Side-chain changes in a minibinder against a Mucilaginibacter DUF7684 protein

The surface covered by the binder consisted of an exposed strand, a neighbouring helix rich in aromatic residues, and flanking loops bearing acidic side chains. It belonged to a DUF7684 domain-containing protein from Mucilaginibacter, and the 66-residue minibinder lay across it using its second and third helices. All structures and all effects on binding described here came from computation, not experiment.

Target sequence: MNEVITINNRKLYYQKYHQDMDWTKIIPTEKWVLVVSIDKKDNIVFKDIAYSAIDRDVHYVCCTGNYGEVLHDYIDEVIVAREVGAVEGHLPINDVVTTWHNDGLSDALWYALHCSGDAGDVLMLDVSEIQAGPDWEELIESWSQI

Starting binder sequence: MSKLEELYEELEEYTEENPHFKEAVSPFLRLMRIVMKLGIESERIIKKAERYVEMGRLVKEALAKQ

In the starting model, the binder's second helix met the target around Trp100, Asp103 and Tyr111, while its third ran from Glu83 past Val97 to Trp110. Each round altered the best design so far, called the template, and was judged against it.

In round 1, introducing K47V left the predicted grip on the target essentially unchanged. The binder's Lys47, in the third helix, had only grazed target Asp95. Valine packed against that residue, but a small hydrocarbon group offers little to a carboxylate, and the template was kept.

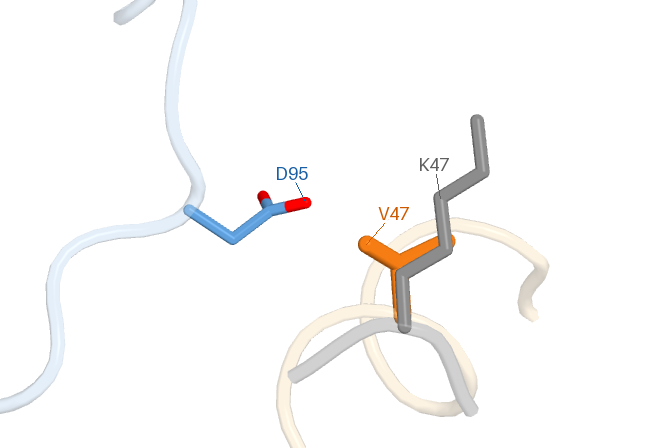
K47V beside target Asp95, with the old side chain in gray, the new one in orange and target residues in blue. Here and below, any dashes link polar atoms that lie close in one sampled model; the text follows the consensus of the predictions, so the two can differ.

In round 2, A24E made the binder far worse at holding the target, according to the prediction. Ala24, in the second helix, had rested on target Thr99 and Tyr111 while its backbone hydrogen-bonded to that of Trp100. The variant could not be placed reliably. Such a close approach of the main chains probably left no room for a long, charged side chain.

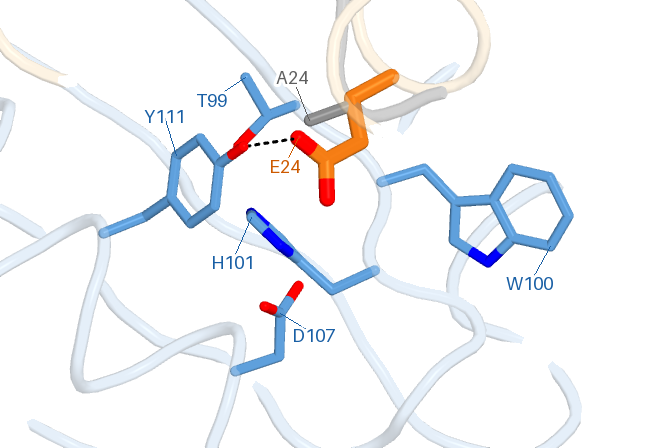
A24E with target Thr99, Trp100 and Tyr111.

With L58P, in round 3, the binder was predicted to rank far below the template. Leu58 had lain against target Cys115 and Ser116, and no dependable binding arrangement emerged without it. Proline lacks the amide hydrogen that a helix needs, so it may have distorted the third helix.

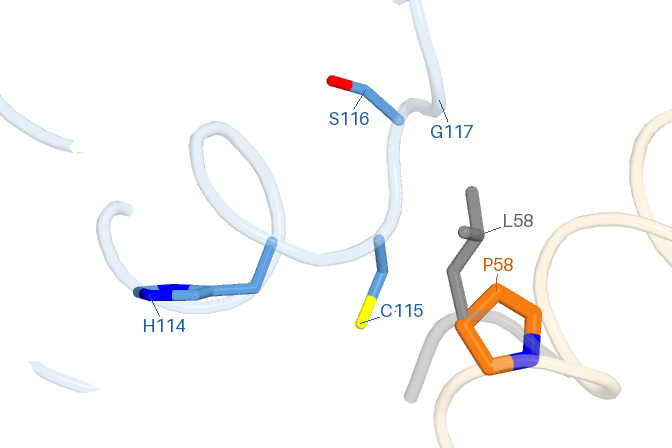
L58P near target Cys115 and Ser116.

Round 4 brought Y52N, and computed binding deteriorated sharply. The binder's Tyr52 had packed on Val97 and hydrogen-bonded to the backbone of Thr98, both in the target's strand. The model lost any well-defined placement, plausibly because asparagine was too short to supply either the ring's surface or the hydroxyl's reach.

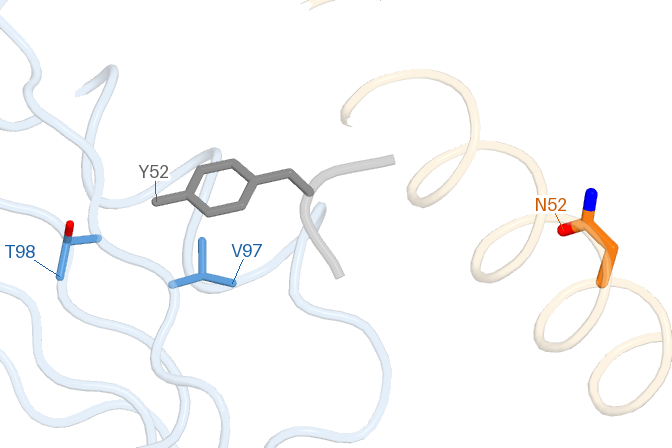
Y52N, laid onto the earlier design's pose, with target Val97 and Thr98.

In round 5, the predicted effect of K48F was reduced engagement of the target. Lys48, in the third helix, had donated a hydrogen bond to the backbone of target Val96. A phenyl ring cannot do this, which may account for the decline, although the variant's position was too uncertain to show its contacts.

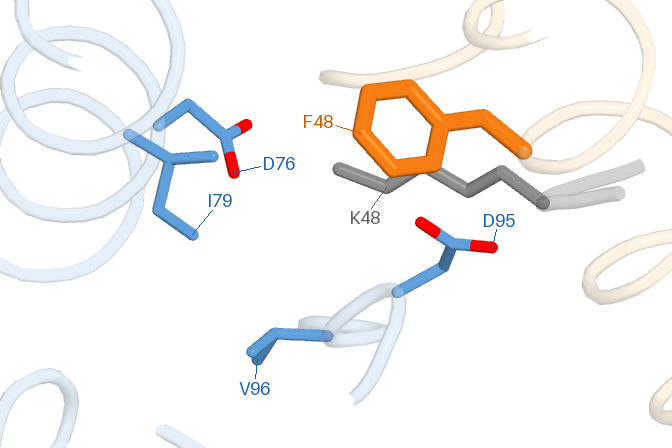
K48F among target Asp76, Ile79, Asp95 and Val96.

Carrying M55W in round 6, the binder was expected to underperform the template. Met55 had sat centrally in the interface, among target Tyr60, Val97, Thr99 and Tyr111. The variant yielded no trustworthy complex, suggesting that a rigid indole fitted poorly where flexible methionine had adapted to its surroundings.

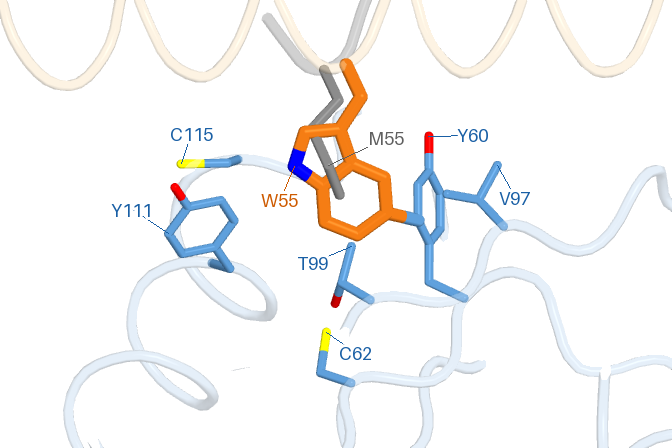
M55W with target Tyr60, Val97, Thr99 and Tyr111.

In round 7, placing L58N on the template improved its predicted grip. Where leucine had only packed on target Cys115 and Ser116, asparagine stayed against Cys115 and hydrogen-bonded to its backbone. Satisfying a polar group in this loop apparently outweighed the packing lost here and elsewhere, between binder Ala24 and target Tyr111 and between binder Met55 and target Val97. This variant became the template.

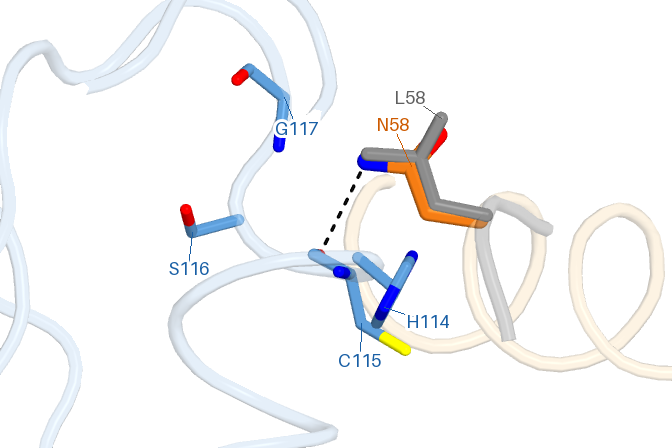
L58N beside target Cys115 and Ser116.

Modelling in round 8 indicated that L31F made the binder better at holding the target. Neither residue at this second-helix position kept a steady contact with the target, although binder Lys48 gained a salt bridge to target Glu83. The larger ring may have adjusted the binder's own packing, but the contacts did not establish a cause. The change was carried forward.

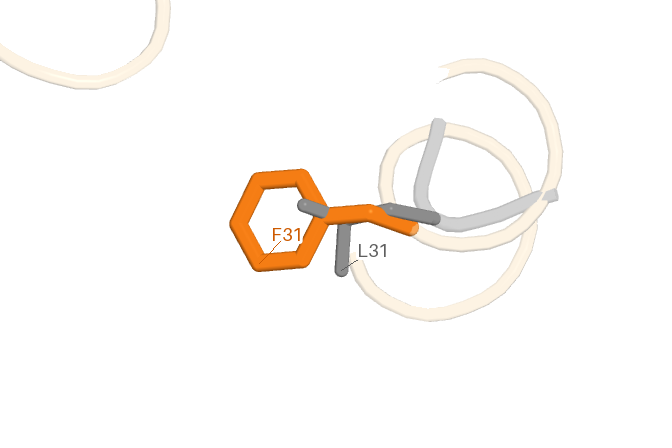
L31F, with no target residue close enough to be drawn.

With E23D and A62R together, the round 9 binder likely ranked far below the template in predicted binding. Glu23 had been near the like charge of target Asp103, whereas Asp23 merely brushed Trp100. Arg62 retained alanine's packing on target Trp110 and reached His114, but binder Gln66 lost its hydrogen bond to Trp110. Neither change was tested alone, so the loss could not be assigned.

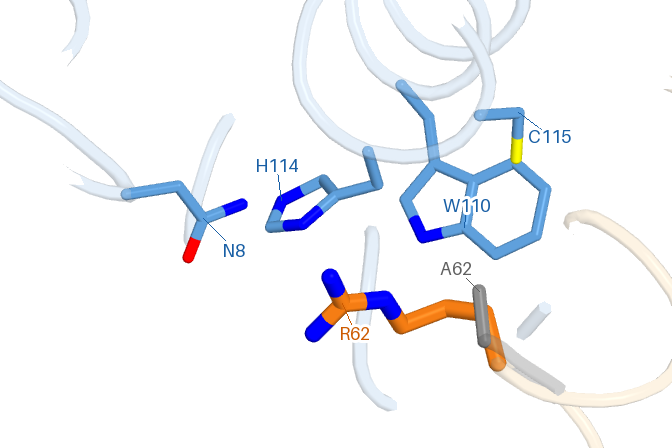
A62R with target Trp110 and His114.

Round 10 introduced N58Q, and modelled binding fell steeply. Glutamine still packed on target Cys115 but lost the hydrogen bond to its backbone, and the salt bridge from binder Lys48 to target Glu83 disappeared. Contacts gained by binder Ala24, Met55 and Gln66 did not compensate. An extra methylene probably carried the amide past its best position.

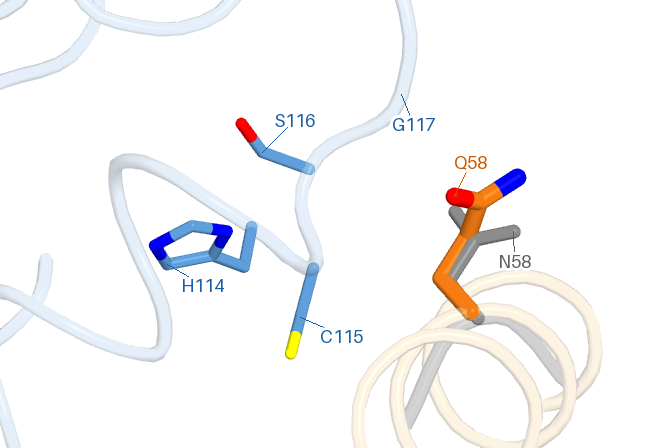
N58Q next to target Cys115 and Ser116.

For H20S, in round 11, computed target engagement improved relative to the template. The binder's His20, in the second helix, had hydrogen-bonded to target Asp103 in a loop. Serine bonded instead to Tyr111, suggesting that a small hydroxyl group could settle closer against the target's helix. The template took on this change.

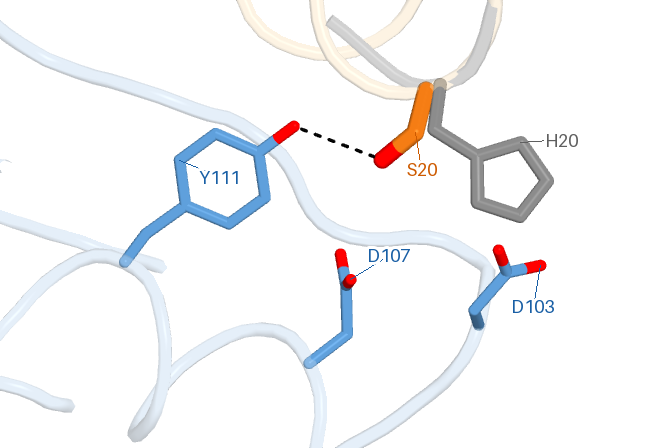
H20S with target Asp103, Asp107 and Tyr111.

With A24M included in round 12, the binder was predicted to fall well short of the template. Alanine's packing on target Thr99 and its backbone bond to Trp100 gave way to an unresolved placement. Methionine is uncharged yet fared as glutamate had, which pointed to size as a shared problem.

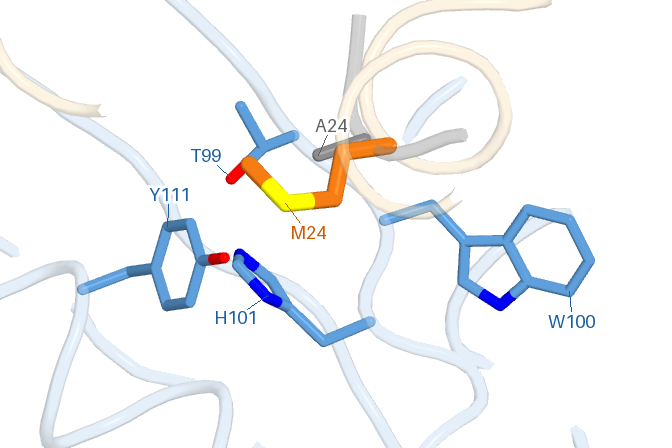
A24M near target Thr99, Trp100 and Tyr111.

In round 13, A24S loosened the predicted grip. Serine preserved both the packing on target Thr99 and the backbone bond to Trp100, and binder Arg44 gained a hydrogen bond to the backbone of target Pro92, so the contacts did not explain the decline. Even a hydroxyl may have been too bulky or too polar for this confined site.

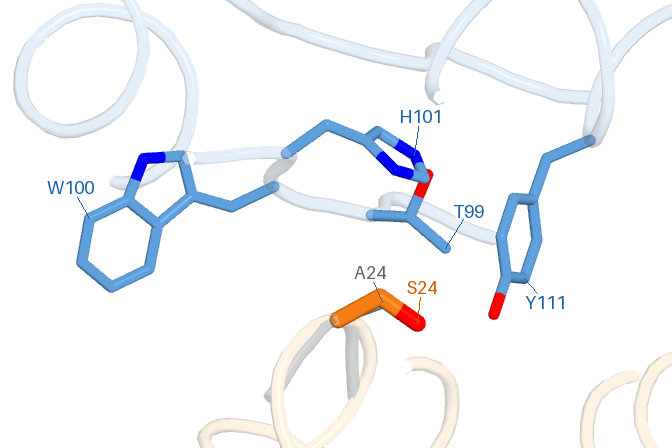
A24S beside target Thr99 and Trp100.

According to the round 14 prediction, R51A made the binder no better or worse at holding the target. Arg51 had hydrogen-bonded to the backbones of target His59 and Asp95 and packed on Val97, while alanine scarcely reached the surface. New contacts from binder Glu23 to target Trp100 and binder Arg44 to target Pro92 may have compensated, or arginine's bonds may have added little. The template retained arginine.

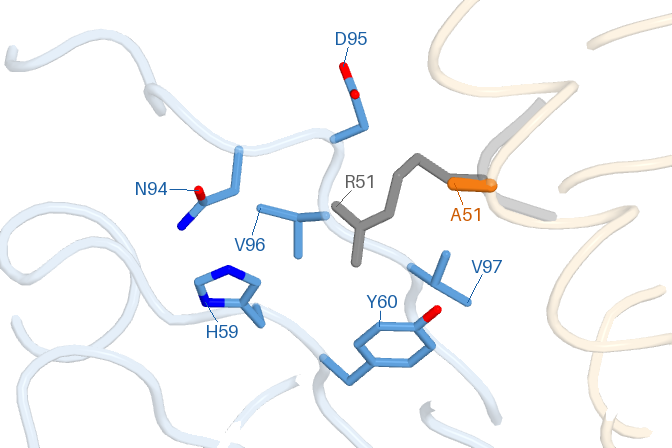
R51A with target His59, Tyr60, Asp95 and Val97.

With R33E and K47R, the round 15 binder was predicted to rank above the template. Position 33, in the second helix, had no steady target contact before or after. Arg47 packed on target Asp95 and formed a salt bridge that lysine had not made. That charge pairing was a plausible source of the gain, but the changes were not separated, and both entered the template.

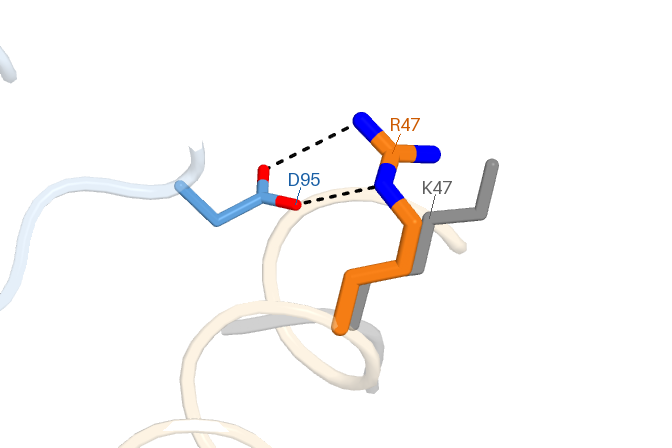
K47R beside target Asp95.

Round 16 tested S20F, and predicted binding deteriorated greatly. In this template, Ser20 hydrogen-bonded to both Asp107 and Tyr111 of the target. Phenylalanine gave up those bonds and lay against Asp103, a poor partner for a nonpolar ring. Packing gained between binder Phe21 and target Tyr111 did not offset this.

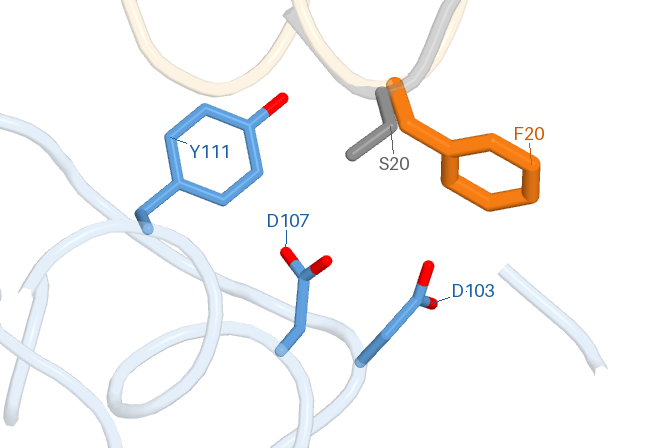
S20F with target Asp103, Asp107 and Tyr111.

In round 17, K48R with N58Q greatly reduced computed engagement. Lys48 by then only skimmed the target, whereas arginine formed a salt bridge with Asp76, packed on Asp95 and bonded to the Val96 backbone. Gln58 exchanged the backbone bond to target Cys115 for bonds to Ser116 and Gly117. Since N58Q alone had been very damaging in round 10, it could have explained the result, leaving the effect of K48R unknown.

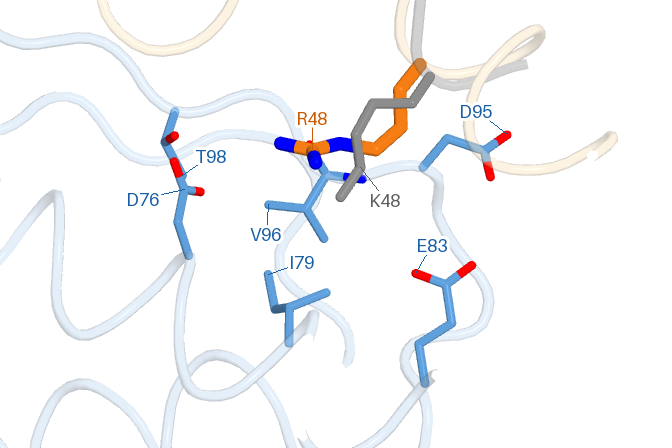
K48R with target Asp76, Asp95 and Val96.

Bearing R47I and Y52E in round 18, the binder was expected to trail the template by a wide margin. The changes removed Arg47's salt bridge to target Asp95 and the Tyr52 side chain that had packed on Val97 and bonded to Thr98. No credible placement remained. The result echoed Y52N, and glutamate may have been repelled by this acidic region, but the contributions could not be separated.

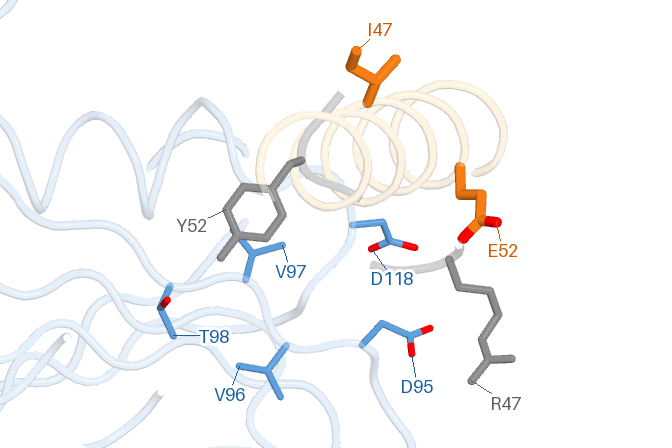
R47I and Y52E, laid onto the earlier design's pose, with target Asp95, Val97 and Thr98.

In round 19, adding E23Q left the modelled grip about the same. Glutamine removed the like-charge pairing with target Asp103 and packed on Asn102. The repulsion had presumably cost little, and the template was kept.

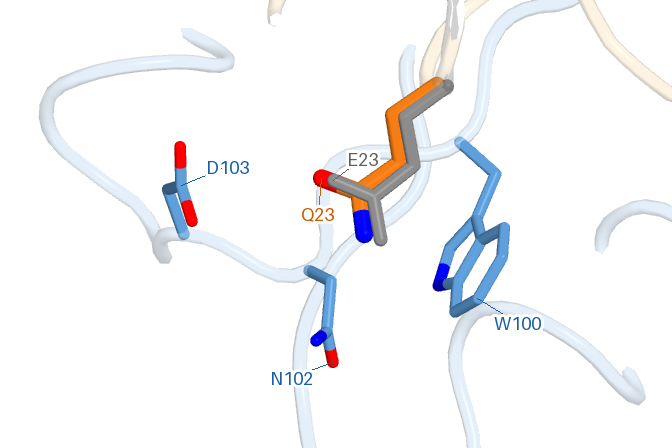
E23Q near target Asn102 and Asp103.

The best design overall was the round 15 template, carrying H20S, L31F, R33E, K47R and L58N. It was predicted to bind far better than the starting design, and its interface was modelled with confidence.

Final binder sequence: MSKLEELYEELEEYTEENPSFKEAVSPFLRFMEIVMKLGIESERIIRKAERYVEMGRNVKEALAKQ

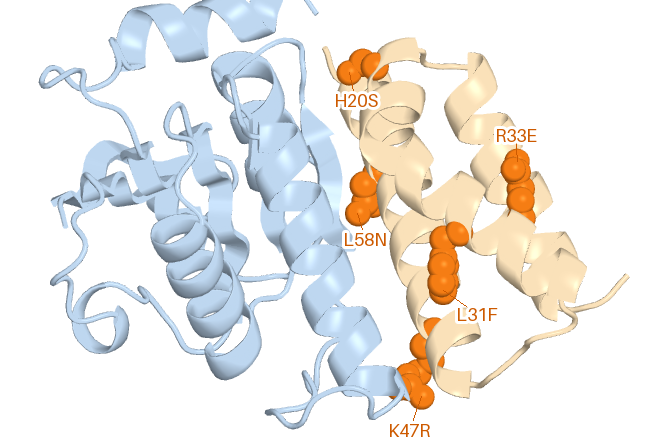
The final complex, with the target in pale blue, the binder in pale orange and side chains that differ from the start as orange spheres.

Taken together, the predictions favored a closely fitted core: alanine at binder position 24 against target Thr99 and Trp100, tyrosine at 52 on Val97 and Thr98, and methionine at 55 between Tyr60 and Tyr111. Binder Val59 and Leu63 covered target Trp110 but were never varied. Around this core, the models preferred short polar side chains, with serine at 20 for target Asp107 and Tyr111 and asparagine at 58 for the Cys115 backbone. They also favored phenylalanine at 31, away from the interface, and arginine at 47 facing target Asp95, the latter tested only alongside R33E. Glutamine at 23 and alanine at 51 were tolerated. The predictions argued against anything larger than alanine at 24, phenylalanine at 20 or 48, replacing the tyrosine at 52 with a shorter polar residue, tryptophan at 55, and proline or glutamine at 58.